# Designing a nanobody against a PqqD family protein

Our target was a PqqD family protein from Propionibacteriaceae.

Target sequence: MPDRYEVEELRDHYYIIRGREDGDLAETRVFVDPAVLADLRIEGVSAPDVVTTTIDYLLERQRIDDLPTQVDIEDVAAAYDDFAEHLRTRLGPAQG

Starting nanobody, numbered sequentially along its chain: EVKLVESGGGLVQPGGSLRLSCAASGFTVSDYAMGWYRQTPGKQRDLVADILKHGLLIYGDSVKGRFTISRDNTKNTVYLQMNSLKPEDTAVYYCAAESSFSRSKTYWGQGTQVTVSS

A model of the two together, with the target as the first chain:
């Protein structure tokens, strides 16, 4: 299911996720603010890994074609109490 | 109750300018990603411009350099300044307050018609 989306990196910490659900293309724009990552204590990881981990997290909760047109990791962290720990568990410091 | 009211559309000659307004009530515009979309009959709504909560501006390729989105928090209003208008800009323009959680929960205004014609 989520393995059918692509990630395109743009400038200014901005990414586009393109995926299909039942043949329909859905695009979601993702903003990953480095200051927010620092506040969440996410260290030693690449922004693309944060993007894919965040999208996979959301896809456990909703379909890819229902994701918001844009995702800001600050909003996700504010909405889901376990999101920061999810990122830390998946990405770092256990990455090292 | 969330409400978005667009205004400022109309008929304009090629090369002309219009300014669209989107007055919001029931929420604070700076708490949302706010966008302008446009639609012609039989097609999906296309992104024209977005202003993200933290101020990043995003434009559709066909309007870059001609259109400017802005936000006035004291009036709880988002604007679209459209310059150098072309016939292909003819469409219904919609304001959107974009949900942080589900695109099916995005709030839309009623739309305002922009017609660029001699």
């Amino acid at each position: 299911m989520p393995d059918r989306y692509e990630v395109e990196e743009l400038r200014d910490h901005y990414y586009i996720i393109r995926g299909r659900e039942d043949g329909d293309l859905a695009e979601t724009r993702v903003f990953v603010d480095p200051a927010v990552l620092a506040d969440l204590r996410i260290e030693g990881v690449s922004a693309p890994d944060v993007v894919t981990t965040t999208i996979d997290y959301l896809l456990e909760r909703q379909r890819i074609d229902d994701l918001p047109t844009q995702v800001d990791i600050e909003d996700v962290a504010a909405a889901y109490d376990d999101f920061a720990e999810h990122l830390r568990t998946r990405l770092g410091p256990a990455q090292g | 109750e969330v409400k978005l009211v667009e205004s400022g559309g109309g008929l304009v000659q090629p090369g002309g300018s219009l300014r669209l307004s989107c007055a919001a009530s029931g929420f604070t515009v700076s708490d949302y990603a706010m966008g302008w979309y446009r639609q012609t009959p039989g097609k999906q709504r296309d992104l024209v411009a977005d202003i993200l909560k933290h101020g990043l501006l995003i434009y559709g390729d066909s309007v870059k350099g001609r259109f400017t989105i802005s936000r006035d928090n004291t009036k709880n209003t988002v604007y679209l300044q459209m310059n150098s208008l072309k016939p292909e800009d003819t469409a219904v323009y919609y304001c959107a307050a974009e949900s942080s959680f589900s695109r099916s929960k995005t709030y839309w205004g009623q739309g305002t018609q922009v017609t660029v014609s001699s």

Every structure and every change in binding here came from computer prediction, and none was measured in the lab.

## 1. K53N

We begin in the binder's CDR2, where Lys53 became a shorter, neutral asparagine. Under K53N, predicted binding to the target was worse. Neither this candidate nor the starting design could be placed reliably on the target, so no contacts explained the difference. The starting design remained our baseline.

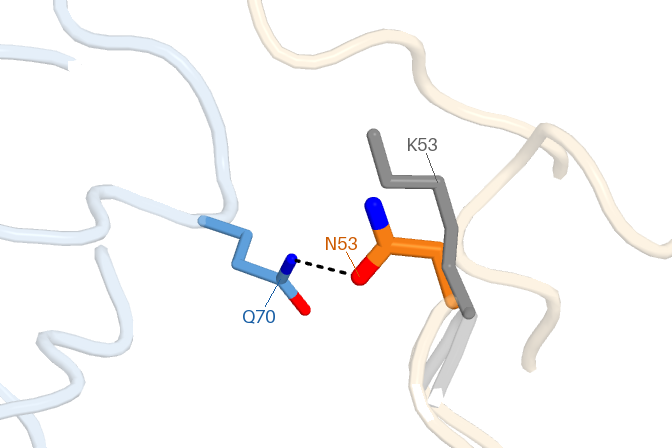
K53N near target Gln70, with the old binder overlaid on the new pose, the old side chain gray, the new one orange and the target blue. The close-ups each come from a single predicted structure, whose polar contacts are dashed; some don't hold up in repeat predictions, and the text doesn't count them.

## 2. S102F

The outcome of S102F, in CDR3, was a predicted loss of binding. A small hydroxyl had given way to an aromatic ring, but the nanobody still found no dependable pose, leaving the cause unclear. Ser102 stayed.

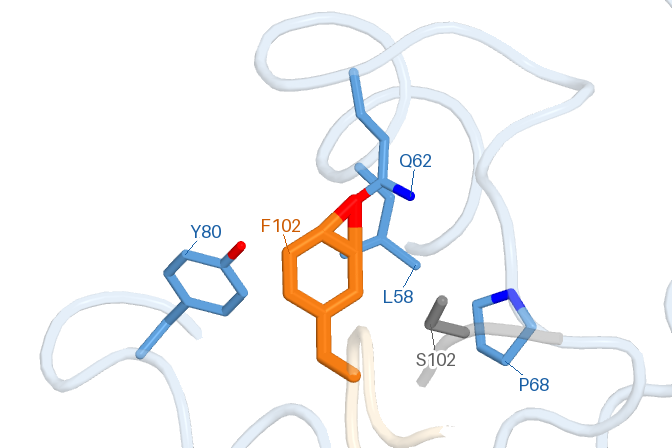
S102F with target Leu58, Gln62, Pro68 and Tyr80, the old binder overlaid on the new pose.

## 3. L56W

With L56W in place in CDR2, predicted binding stayed about level. Tryptophan offered a much broader surface than leucine, yet the binder's placement remained uncertain, and the mutation was not kept.

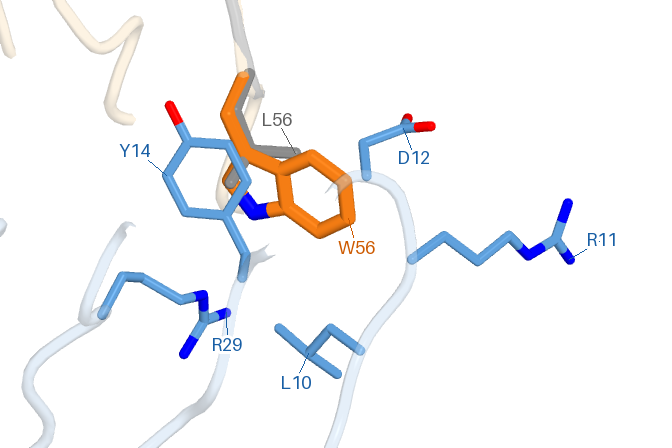
L56W with target Leu10, Arg11, Asp12, Tyr14 and Arg29, the old binder overlaid on the new pose.

## 4. I58F

The I58F candidate, also altered in CDR2, was predicted to associate more readily than the baseline. Now we had a credible pose, with the binder's Phe58 resting against Leu10, Tyr14 and Arg29 on the target's strands. A flat ring plausibly covered this mix of aliphatic and aromatic surfaces better than isoleucine could. I58F entered the baseline.

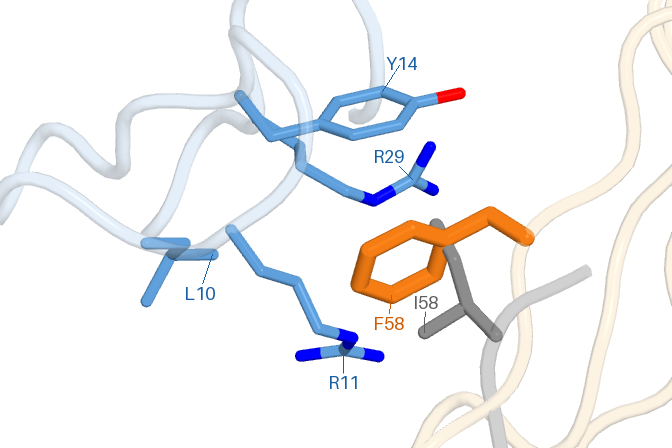
I58F beside target Leu10, Arg11, Tyr14 and Arg29.

## 5. S99G, S100N and F101I

Under the CDR3 mutations S99G, S100N and F101I, predicted binding was far better. Ser99 had only grazed target Pro68 and Gln70, whereas Gly99 formed backbone-to-backbone hydrogen bonds with Thr69 and Gln70. Asn100, like the serine before it, made little contact. Phe101 had hydrogen-bonded through its backbone to target Gln62, while Ile101 nestled among target Leu58, Pro68, Asp75 and Val76.

The pose shifted too. Binder Tyr37 switched its hydrogen bond from target Thr69 to Arg29, and binder Asp50 gained hydrogen bonds to Tyr14 and Gln70. Meanwhile, binder Leu52 left Gln70 and Phe58 left Arg29.

Glycine's flexibility may have let the backbones meet while isoleucine filled a largely hydrophobic patch, but this candidate alone could not divide the credit. All three mutations joined I58F in the baseline.

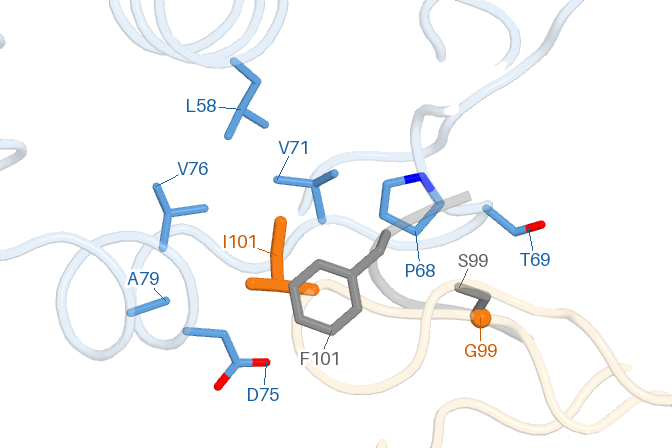
F101I and S99G near target Leu58, Pro68, Thr69, Asp75 and Val76, the old binder overlaid on the new pose.

## 6. L52F, G99S and I101F

The outcome of L52F in CDR2, together with the reversions G99S and I101F, was a large predicted loss of binding. Leu52 had lain against target Tyr14 and Phe31; in a shifted pose, Phe52 met Tyr14, Arg29 and Gln70. Ser99 lost the backbone pairing, and Phe101 merely brushed target Asp66 and Pro68. New hydrogen bonds from binder Glu98 and Arg103 apparently could not make up for the disrupted CDR3 fit. The baseline stood.

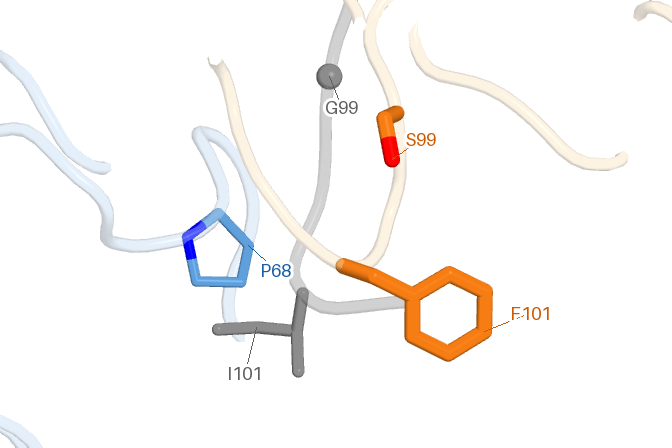
I101F and G99S near target Pro68, the old binder overlaid on the new pose.

## 7. L52T, I101F and T106N

With L52T, I101F and T106N in place, predicted binding fell sharply. The pose moved, and Thr52 kept target Tyr14 but exchanged Phe31 for Gln70. Phe101 sat against target Asp75 and Ala79, its backbone again bonded to Gln62, having left Leu58, Pro68 and Val76. Further along CDR3, Asn106 lost threonine's hydrogen bond to target Thr69. Any of these changes could have contributed, and none was kept.

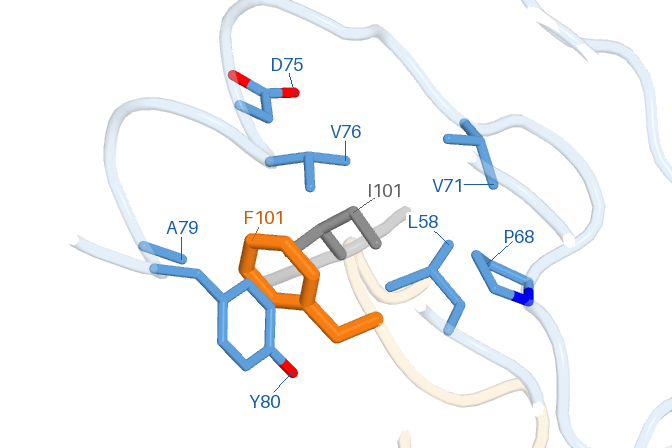
I101F among target Leu58, Pro68, Asp75, Val76 and Ala79.

## 8. L52M, L56D and I101V

The candidate carrying L52M, L56D and I101V was predicted to associate less readily than the baseline. Met52 traded target Phe31 for Arg29 and Gln70. Leu56 had covered target Arg11, Tyr14 and Phe31; Asp56 held on to Tyr14, adding a hydrogen bond, but brought its negative charge near target Asp12. The smaller Val101 touched target Val71, Asp75 and Val76 without reaching Leu58 or Pro68. Reduced hydrophobic contact and charge repulsion were both plausible costs, and the baseline was unchanged.

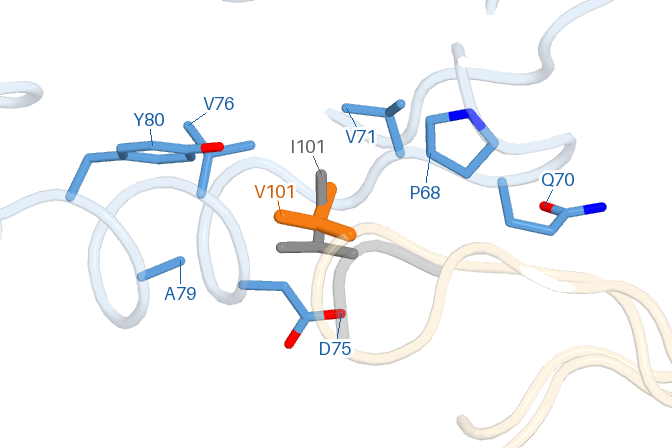
I101V among target Pro68, Val71, Asp75 and Val76.

## 9. L52K, L57F and E98D

Under L52K, L57F and E98D, predicted binding was far worse, and no reliable pose survived. In the baseline, Leu52 had touched the target's aromatic rings, Leu57's backbone had bonded to target Arg11, and Glu98 in CDR3 had formed a salt bridge with target Arg29. Lysine may have put a charge where a nonpolar group fitted, and aspartate may have been too short, but the effects could not be separated. All three were dropped.

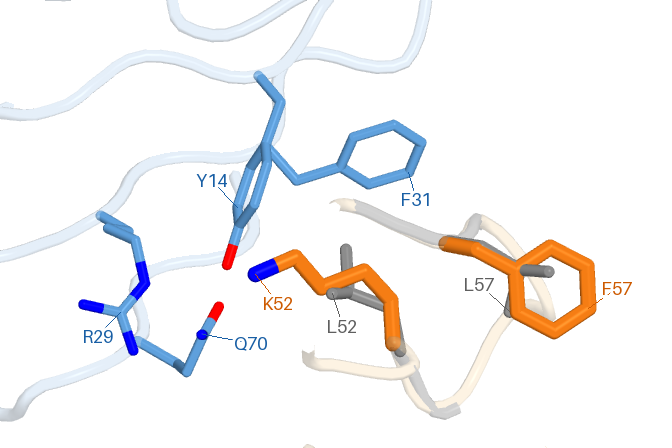
L52K and L57F with target Tyr14, Arg29, Phe31 and Gln70, the candidate overlaid on the earlier pose.

## 10. D50M, L57E and N100H

The outcome of D50M, L57E and N100H was a steep loss of predicted binding, with no trustworthy placement. Asp50, in CDR2, had hydrogen-bonded to target Tyr14 and Gln70 and paired with the charge of Arg29, a network methionine could not reproduce. That made D50M a reasonable suspect, although the new charge at 57 or the ring replacing the lightly engaged Asn100 might also have mattered. The baseline held.

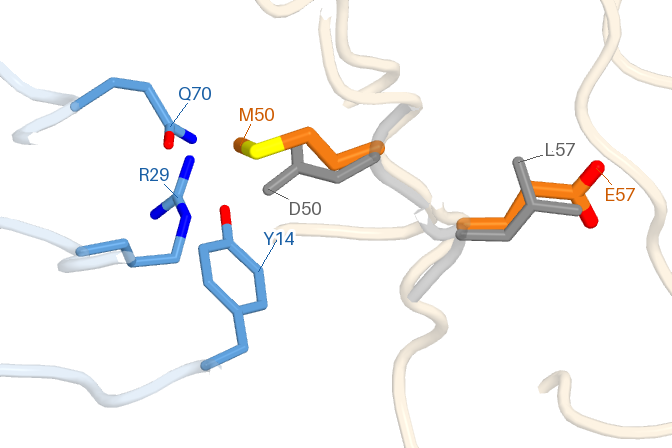
D50M and L57E with target Tyr14, Arg29 and Gln70, the candidate overlaid on the earlier pose.

## 11. L56E

With L56E alone in place, predicted binding fell a long way. Of leucine's target partners, Arg11, Tyr14 and Phe31, Glu56 retained only Phe31, and its carboxylate approached target Asp33. Hydrogen bonds from binder Asp50 to Tyr14, Leu57 to Arg11 and Glu98 to Gln70 also disappeared. As with Asp56, an acid had landed near another acid, suggesting that this patch disfavored negative charge. Leu56 stayed.

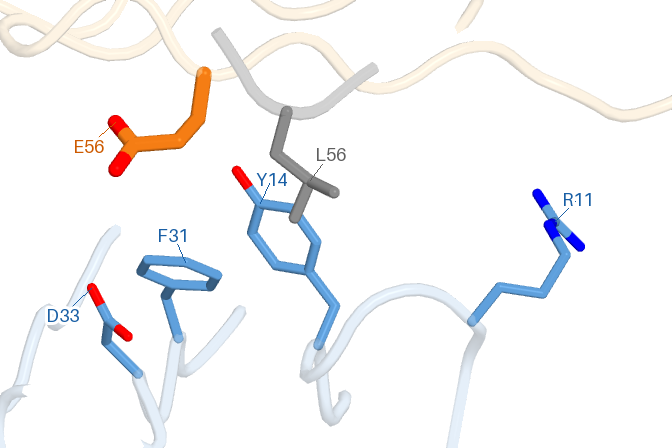
L56E beside target Arg11, Tyr14, Phe31 and Asp33.

## 12. E98Y

The E98Y candidate was predicted to associate far less readily than the baseline, and its pose was unresolved. Besides its salt bridge to target Arg29, Glu98 had lain against Thr69 and Gln70 and hydrogen-bonded to the latter. A bulky, neutral tyrosine could not supply that charge pairing, which probably contributed to the loss. Glu98 was retained.

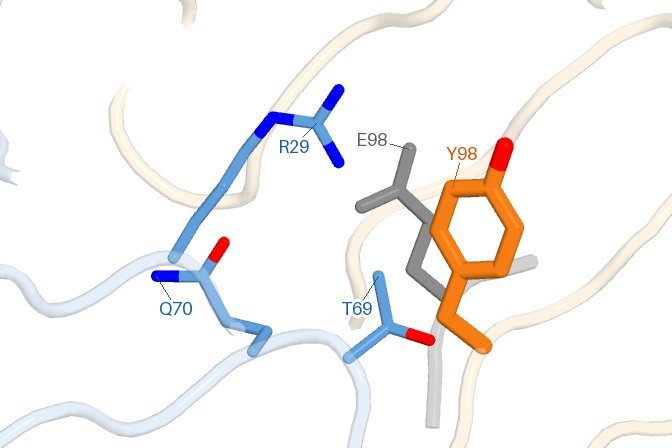
E98Y beside target Arg29, Thr69 and Gln70.

## 13. L56I

Under L56I, predicted binding was worse. Here the side chain kept its size and hydrophobicity, and only its branch point moved. Yet Ile56 touched target Phe31 alone, giving up Arg11 and Tyr14. Shape therefore seemed to matter as well as charge, and leucine remained.

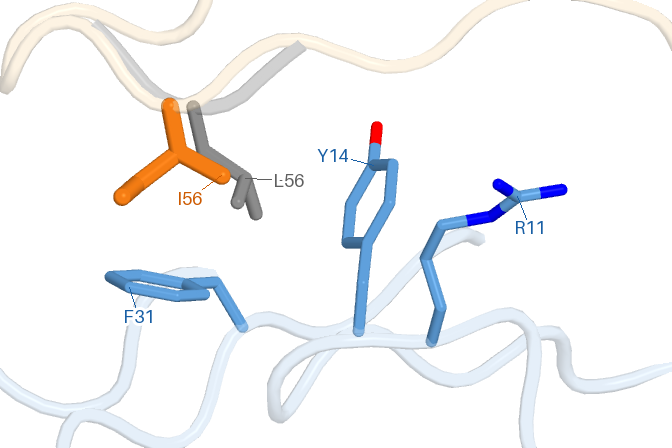
L56I beside target Arg11, Tyr14 and Phe31.

## 14. I101L

The outcome of I101L was a large predicted loss of binding. Leu101 kept target Val76 but moved from Leu58, Pro68 and Asp75 to Ala79 and Tyr80, and its backbone bonded to Gln62. Binder Asn100 and Ser102 picked up contacts, while the hydrogen bonds from Tyr37 to target Arg29 and from Asp50 to target Tyr14 vanished. Isoleucine's branching near the backbone may have seated CDR3 in a way that supported the wider interface. Ile101 stayed.

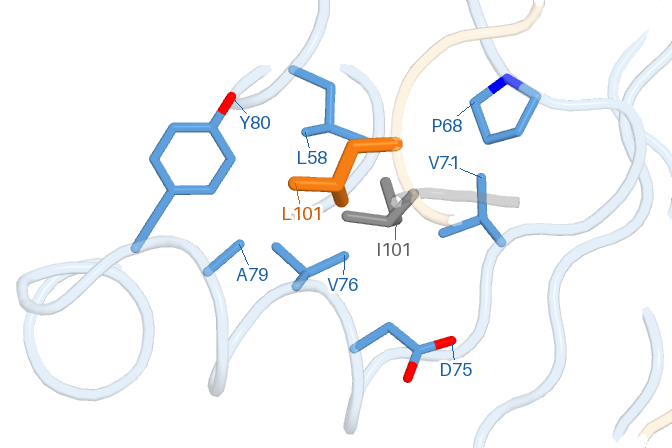
I101L among target Leu58, Pro68, Val76, Ala79 and Tyr80.

## 15. L57I, F58W and I101L

With L57I, F58W and I101L in place, predicted binding fell. In a shifted pose, Ile57 lost the backbone bond to target Arg11. Binder Phe58 had covered target Leu10, Arg11 and Tyr14, but the larger Trp58 only skimmed Arg29. Leu101 again lay by target Val76 and Ala79.

The drop was smaller than with I101L alone, perhaps because binder Leu52 gained contact with target Arg29 and Gln70, and Lys53 gained a backbone bond to Gln70. The baseline still stood.

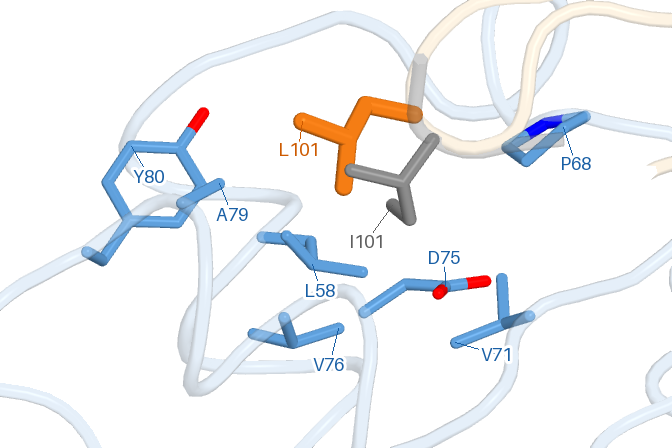
I101L in this candidate, with target Leu58, Pro68, Val76 and Ala79.

## 16. D50T, L57V and I101H

The candidate with D50T, L57V and I101H was predicted to associate far less readily, and it had no convincing pose. Threonine removed the charge that had paired with target Arg29, valine altered the residue whose backbone had held Arg11, and histidine put a polar ring where isoleucine had met hydrophobic side chains. With no new contacts to inspect, these remained possible causes only. None was carried forward.

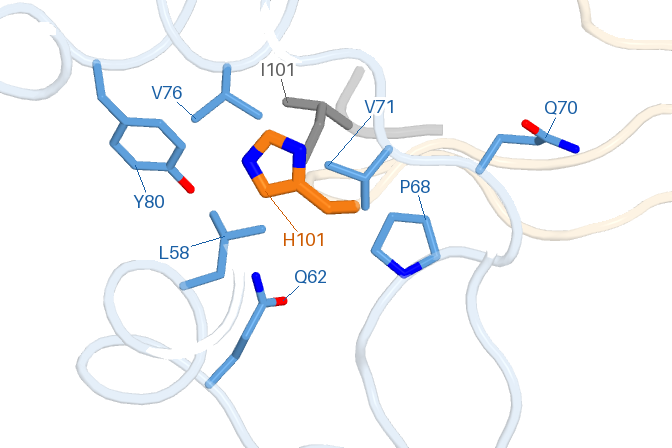
I101H with target Leu58, Gln62, Pro68 and Val76, the candidate overlaid on the earlier pose.

## 17. H54A

Under H54A, in CDR2, predicted binding was far worse. His54 had leaned against target Phe31, and with its ring cut back to a methyl group, the binder could no longer be placed with confidence. The ring may have supported the loop's shape as well as that contact. His54 was kept.

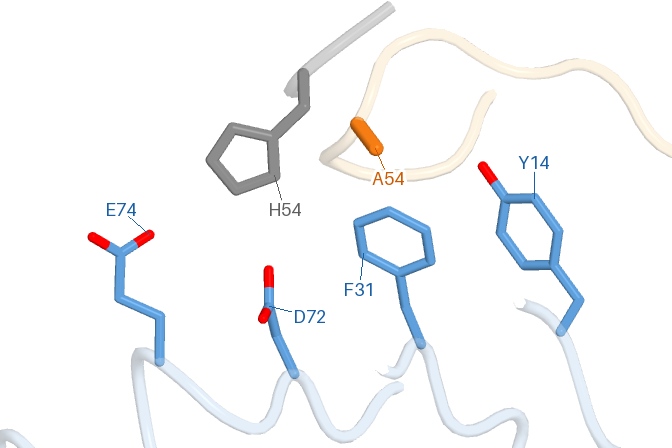
H54A near target Tyr14, Phe31, Asp72 and Glu74.

## What this target wants from a binder

The best design overall was candidate 5, carrying I58F, S99G, S100N and F101I. Its predicted binding was far better than the starting nanobody's, although confidence in the modelled interface was only moderate.

Final sequence: EVKLVESGGGLVQPGGSLRLSCAASGFTVSDYAMGWYRQTPGKQRDLVADILKHGLLFYGDSVKGRFTISRDNTKNTVYLQMNSLKPEDTAVYYCAAEGNISRSKTYWGQGTQVTVSS

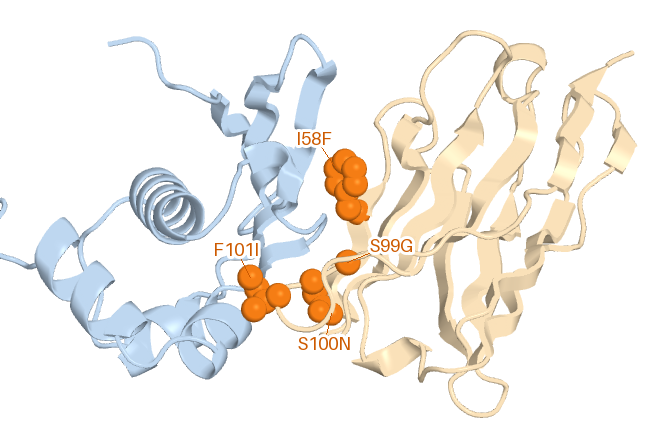
The whole final complex, with the target pale blue, the binder pale orange and the side chains that differ from the start as orange spheres.

So what should we take away? On the target's strands, the predictions favored nonpolar and ring-shaped side chains from CDR2: Leu52, His54, Leu56 and Phe58 together covered target Leu10, Arg11, Tyr14 and Phe31. Alongside these, they favored the binder's acids Asp50 and Glu98 facing target Arg29 and Gln70. Framework Tyr37 and Leu47 also engaged Arg29, while binder Lys53 paired with Asp75 and Thr106 bonded to Thr69.

In CDR3, the preferred combination had glycine at 99, pairing its backbone with the target's, and isoleucine at 101, against target Leu58, Pro68, Asp75 and Val76. Single mutations supported the choices at binder positions 54, 56, 58, 98 and 101, whereas 50, 52 and 99 were only ever changed in combination.

The predictions argued against putting an acid at 56, removing the ring at 54, or giving up the acids partnering target Arg29. They also warned against treating leucine and isoleucine as interchangeable, since they favored leucine at 56 and isoleucine at 101.